The starting design was a helical minibinder of 94 residues, set against an acyl-CoA thioesterase from an uncultured Pseudoteredinibacter species. Nothing was measured for binding: every structure and effect described here came from a prediction model.

Target sequence: MHQIPILPRSSETNSGGHIGATALSVWFEEGCQAFIVHILPGFDFNYFMARTEQNFLREIFHGTEVSVRNYVHKIGNSSVSIGHQVWQNDQLCSEAISVVVYVSRESNKPAPLPDFVRETLQKHLKPEESDN

Starting design: SRLREYLRELLEAAEELLEAMEKDRAFRDDYRYREQAAAVRRLIKVLRRLLESEDLAEMRRRFDEARRQANSMNNRFMRMLFEEIERRIERAER

Structure prediction before any mutation:
């Protein structure tokens, strides 16, 4: 599973002393961009962000590295749902979904995912968890 | 090393992507095909040269040359990728 390391900073804590939703949104956007660049390296995957969903499961503390793990959640006709997980100290702290829509640079409008892109995305679907 | 493992994974991803692009009949007829395939081929060459390096100093010199060439390319996603590779090289140098 693709991952990026992030070191949470004290400046990213909210008034309650925990890493807040705004910082997490930035991390998920960074994760989304890093993931796309990694699995489609060198390809111009033009897209816009259509929707996000976030769940906060455990407190995240500054000063200890987190792992932002990224995977393909669902593949649509023109859209891709990218799943994100934030892990700290071997515990799942947050989950998110980012829905991106592929945009043709020729038409400047949503377009079907090219077949080679769809094939690549299928390789990065999250493994079945039922047998773990 | 973690850096070399990352580079090998990235190289495998690039090789698989190029193969998928070459097999996609509709995309082979796309006006962007030649440019996009060439970009991925250049990335593969860069990654192989980095992995062939004997030590981190040689890898850094090869990366710096490749980065200069990538900065002259009008490809935002390639520049983002090289920024990530650079961060990982810097981490290994510390």
């Amino acid at each position: 599973m693709h991952q990026i390391p992030i070191l949470p900073r004290s400046s990213e804590t909210n008034s309650g002393g925990h890493i807040g939703a705004t910082a997490l949104s930035v991390w998920f956007e960074e994760g989304c961009q890093a993931f796309i660049v990694h699995i489609l390296p060198g390809f111009d995957f033009n897209y816009f962000m259509a929707r996000t969903e976030q769940n906060f499961l455990r407190e995240i503390f500054h000063g200890t590295e987190v792992s932002v793990r990224n995977y393909v959640h669902k593949i649509g006709n023109s859209s891709v749902s990218i799943g994100h997980q934030v892990w700290q100290n071997d515990q799942l702290c947050s989950e998110a979904i980012s829905v991106v829509v592929y945009v043709s640079r020729e038409s400047n409008k949503p377009a079907p995912l090219p077949d080679f892109v769809r094939e690549t995305l299928q390789k990065h679907l999250k493994p079945e968890e039922s047998d773990n | 090393s973690r850096l070399r493992e990352y580079l090998r994974e990235l190289l495998e991803a690039a090789e698989e992507l190029l193969e998928a692009m070459e097999k996609d009949r509709a995309f082979r007829d796309d006006y962007r095909y030649r440019e996009q395939a060439a970009a991925v081929r250049r990335l593969i060459k860069v990654l192989r040269r980095l992995l062939e390096s004997e030590d981190l100093a040689e890898m850094r010199r090869r990366f710096d040359e490749a980065r200069r060439q990538a900065n002259s390319m009008n490809n935002r996603f390639m520049r983002m990728l090289f920024e990530e590779i650079e961060r990982r090289i810097e981490r290994a140098e510390r």

The binder's first, third and fifth helices gathered around a target helix and the loop following it. Binder L10, A13, L17, L43 and L81 surrounded target P41, while L17, A20, M21 and F27 covered target F116. From the fifth helix, F77, M80 and L81 lay against target V37. Among the polar contacts, binder E16 formed a salt bridge with target K123, D24 hydrogen-bonded to the backbone of target D115 and F116, and Q36 to that of target D44.

The first mutant combined Y31E and M80I and ranked about level with the starting design. In a binder loop, glutamate gave up the tyrosine's contact with target E106. Isoleucine took over the methionine's place against target Q33 and V37, suggesting that this spot accepted another greasy side chain. Neither replacement was kept.

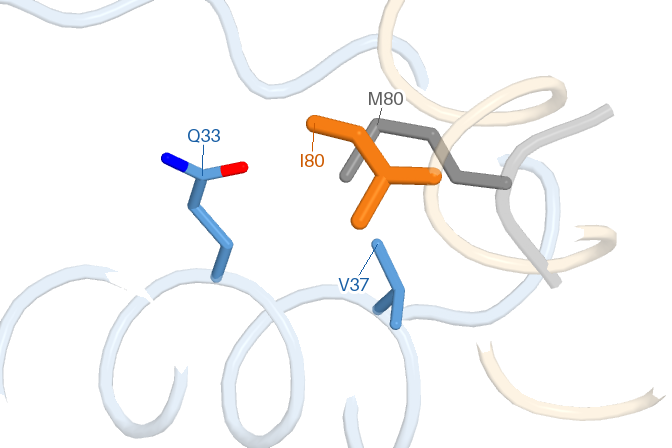
M80I beside target Q33 and V37, with the old side chain in gray, the new one in orange and target residues in blue. The close-ups each come from a single predicted structure, whose polar contacts are dashed; a bond that most other predictions lack is treated as absent in the text.

M78A, in the fifth helix, was predicted to be neutral. The methionine had rested on target G42, and alanine was too short to hold that contact, which apparently contributed little.

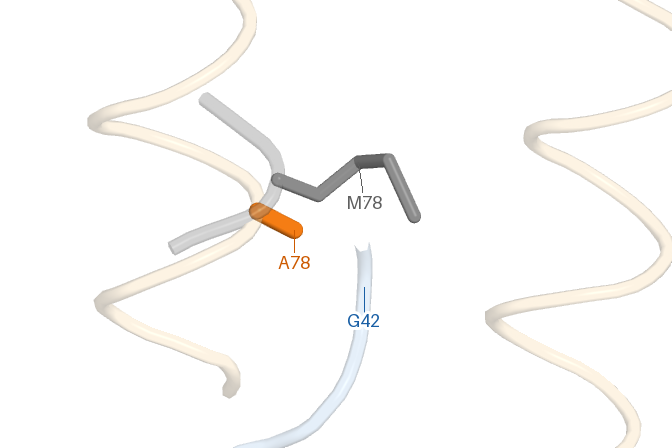
M78A and target G42.

A20V scored below the running best. Like alanine, valine met target F116, and it also reached E119. The contacts did not explain the drop, though a side chain that branches next to the backbone may have sat awkwardly in the first helix.

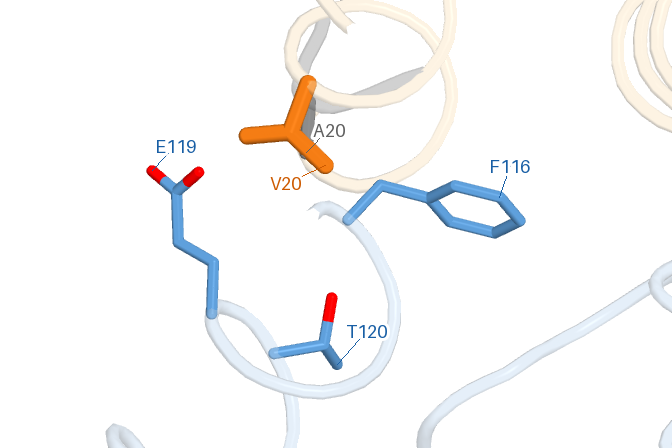
A20V with target F116, E119 and T120.

Together, M80T and L81M left the ranking essentially unchanged. The smaller threonine stayed on target V37 but let go of Q33, while methionine reproduced the leucine's nonpolar contacts with target V37 and P41. Further along the helix, binder R88 and R91 reached target Q3 and P5, and elsewhere A20 left target F116.

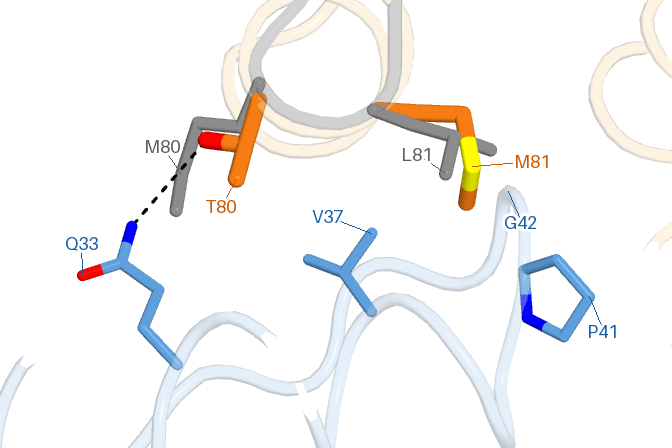
L81M and M80T with target Q33, V37, P41 and G42.

The mutant carrying R32E and L81F was no more or less likely to bind, by the model. In the third helix, R32 had only grazed target Y102, and the glutamate lay against target R105 instead. Phenylalanine still covered target V37 and P41 and extended to G42, so there seemed to be room for a ring, although binder F77 lost target F45.

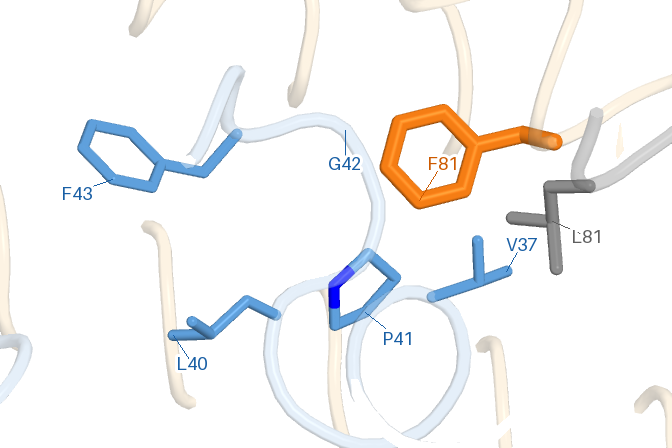
L81F with target V37, L40, P41, G42 and F43.

L43K with N75S ranked far worse. Lysine still touched target P41 from the third helix, but it brought a charge into a nonpolar cluster, and binder L81 lost its hold on that proline. Serine, in a loop, dropped the asparagine's faint contact with target G42, and binder D24 lost its bond to target D115. A partly buried charge was the likelier cause, but neither replacement was tried alone.

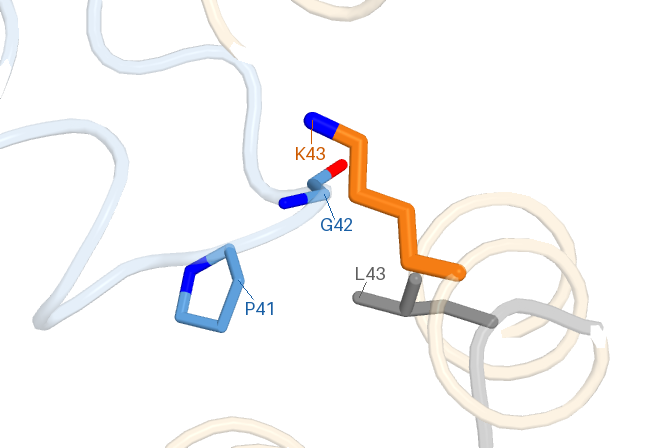
L43K beside target P41 and G42.

The pairing of M21W and Q36H was predicted to be strongly deleterious. Tryptophan kept the methionine's contact with target F116 and added F43. Histidine, however, lost the glutamine's hydrogen bond to the backbone of target D44 and its contact with F43. Binder D24 also lost its bond to target F116, and L43 came off target P41. The bulky ring, the missing glutamine bond or both could have been responsible.

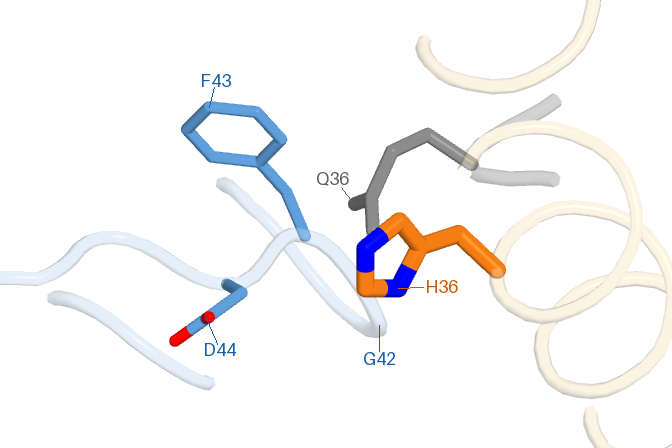
Q36H with target G42, F43 and D44.

With M21V alone, the design was less likely to bind, by the model. Valine still touched target F116, but the neighboring binder F27 no longer met target F43. A long, flexible methionine probably fitted among these aromatic rings better than a short, branched side chain.

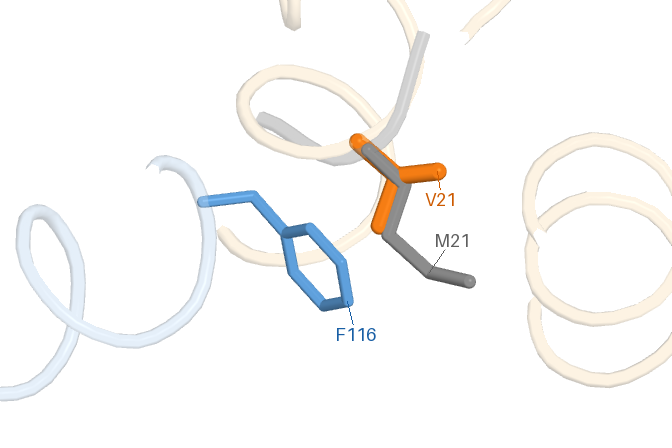
M21V against target F116.

A20G scored on a par with the running best, still the starting design. Without the methyl group, the position only brushed target F116, while binder M21 picked up target F43. The alanine's own contact therefore looked dispensable.

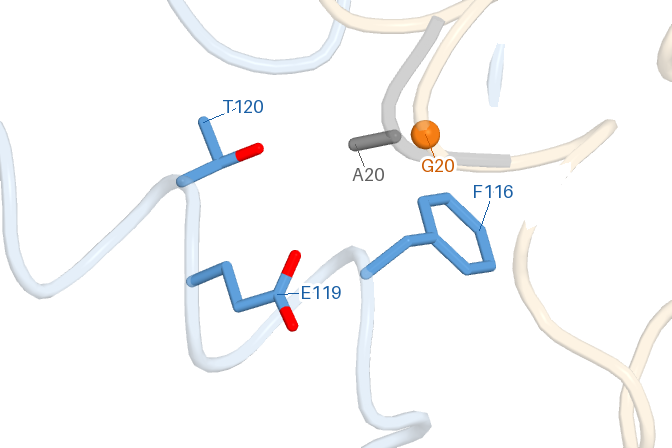
A20G with target F116, E119 and T120.

A13N ranked better and became the running best. Alanine had simply rested on target P41 from the first helix. Asparagine preserved that contact and added a hydrogen bond to the backbone of target H38. Carbonyls at the end of a helix often lack partners, so a short amide plausibly suited this spot. Binder M21 also gained target F43, and R88 and R91 engaged target Q3 and P5, though these contacts had appeared before without any benefit.

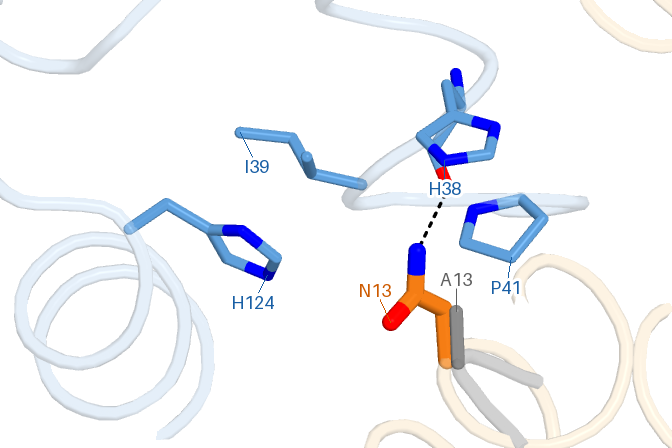
A13N with target H38, I39, P41 and H124.

Added to the N13 design, A39V was predicted to be neutral. Valine turned a marginal contact between the third helix and target G42 into a steady one, while binder F77 lost touch with target Y47.

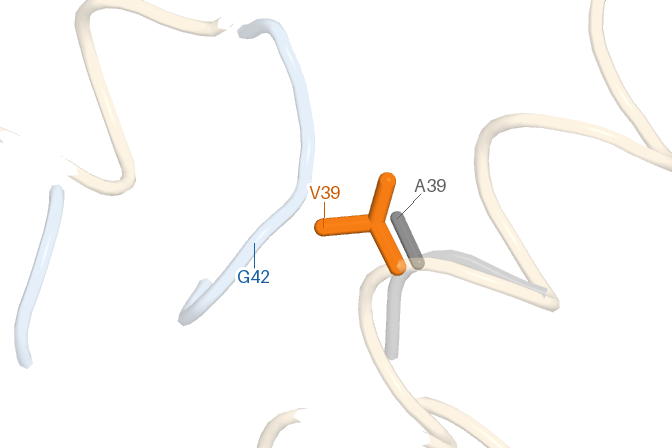
A39V and target G42.

A14Y scored far below the running best. The alanine had sat at the edge of target P41, and with tyrosine the model could not place the binder with confidence, leaving no new contacts to interpret. A large ring may simply not have fitted where the first helix approached the proline.

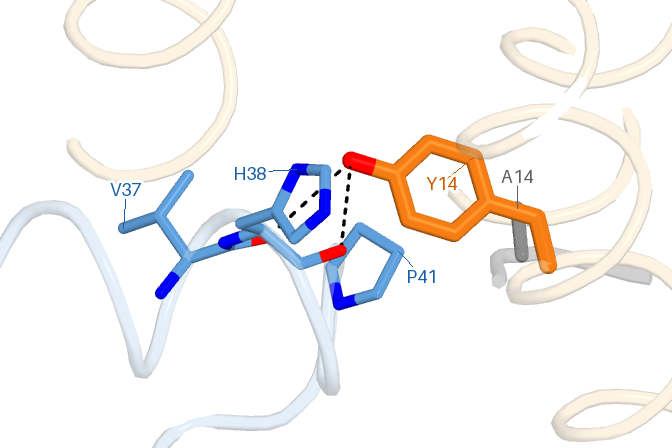
A14Y with target V37, H38 and P41.

The mutant with Y31G and R87K ranked better and was carried forward as the running best. The loop tyrosine had by then only skimmed target E106, and glycine made no lasting contact. Neither arginine nor lysine at position 87, in the fifth helix, engaged the target. Binder E84 gained a contact with target A34, but the contacts offered no clear explanation, and the credit could not be divided between the replacements.

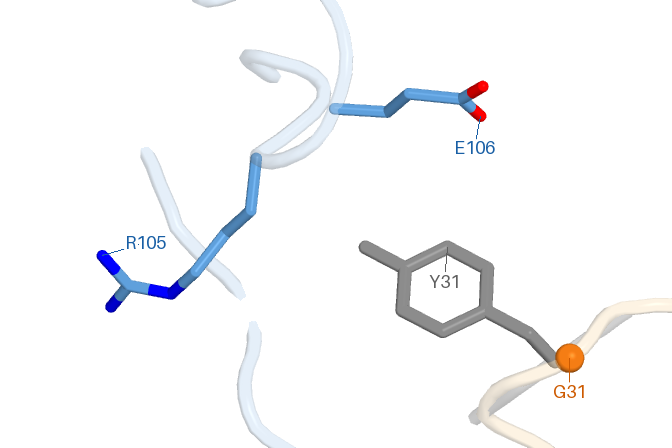
Y31G near target R105 and E106.

F77G made no appreciable difference to the ranking. The phenylalanine had spread over target V37, D44 and F45, whereas glycine hardly reached the first two. Binder N75 formed a hydrogen bond to the backbone of target G42, which may have offset the loss.

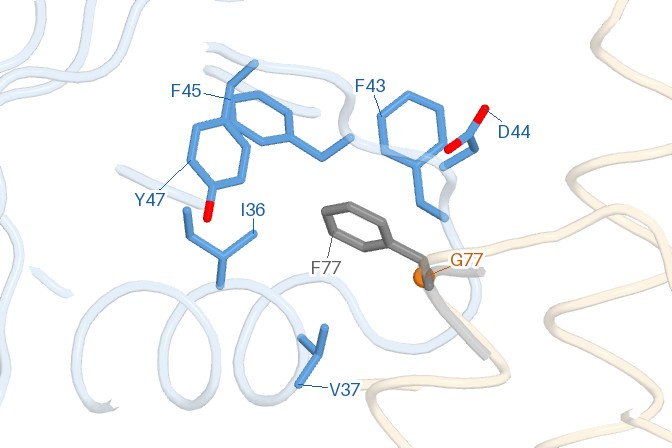
F77G with target I36, V37, F43, D44, F45 and Y47.

A20L scored level with the running best. Leucine kept the alanine's contact with target F116 and reached E119, as valine had, while binder M21 lost target F43. Size alone thus seemed a poor explanation for the valine result. Leucine's better fit to a helix might account for the difference, although the two were tried in different backgrounds.

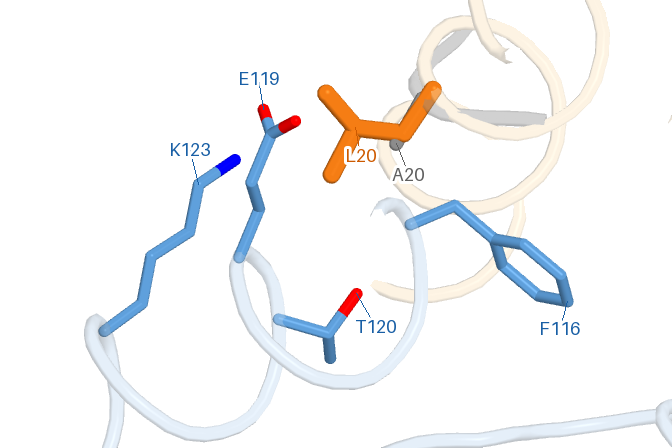
A20L with target F116, E119, T120 and K123.

Combining A20L with M80L was predicted to be neutral. L20 again met target F116 and E119, and binder M21 again left target F43. L80 only grazed target Q33 and V37, where methionine had sat firmly, suggesting that little depended on that contact. Neither replacement was kept.

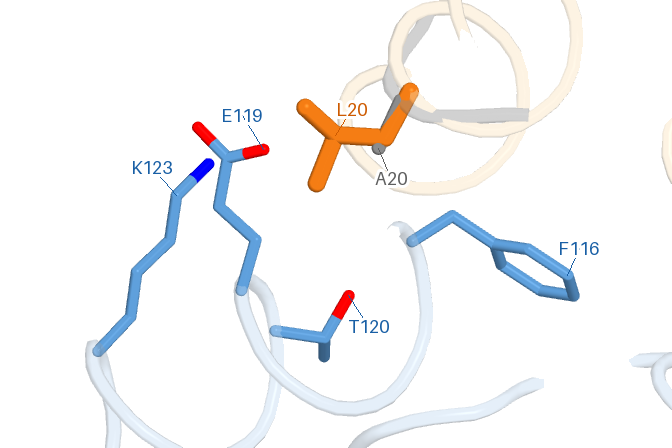
A20L in the double mutant, with target F116, E119, T120 and K123.

The best design overall carried A13N, Y31G and R87K. It ranked far better than the start, and its predicted interface was confident.

Final design: SRLREYLRELLENAEELLEAMEKDRAFRDDGRYREQAAAVRRLIKVLRRLLESEDLAEMRRRFDEARRQANSMNNRFMRMLFEEIEKRIERAER

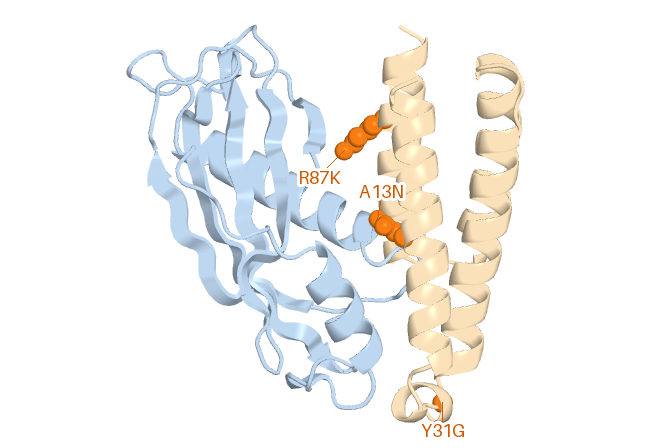
The final complex, with the target in pale blue, the binder in pale orange and the side chains that differ from the start as orange spheres.

On this target, the predictions favored nonpolar cover for P41 and the aromatic pair F43 and F116, edged with hydrogen bonds to the target backbone. Around P41, they favored asparagine at binder position 13, bonding to target H38, a small residue at 14 and leucine at 43. At the aromatic pair, they favored methionine at 21 and glutamine at 36, bonding to target D44, although the evidence for 36 and 43 came only from double mutants. Binder L10, E16, L17, D24 and F27 also carried the modelled interface but were never replaced. Away from it, G31 and K87 were favored as a pair.

Binder positions 77, 78 and 80 tolerated smaller side chains, and 81 accepted other large nonpolar ones. The predictions argued against tyrosine at 14 and valine at 20 or 21, and, less certainly, against a charge at 43 or the combination of W21 and H36.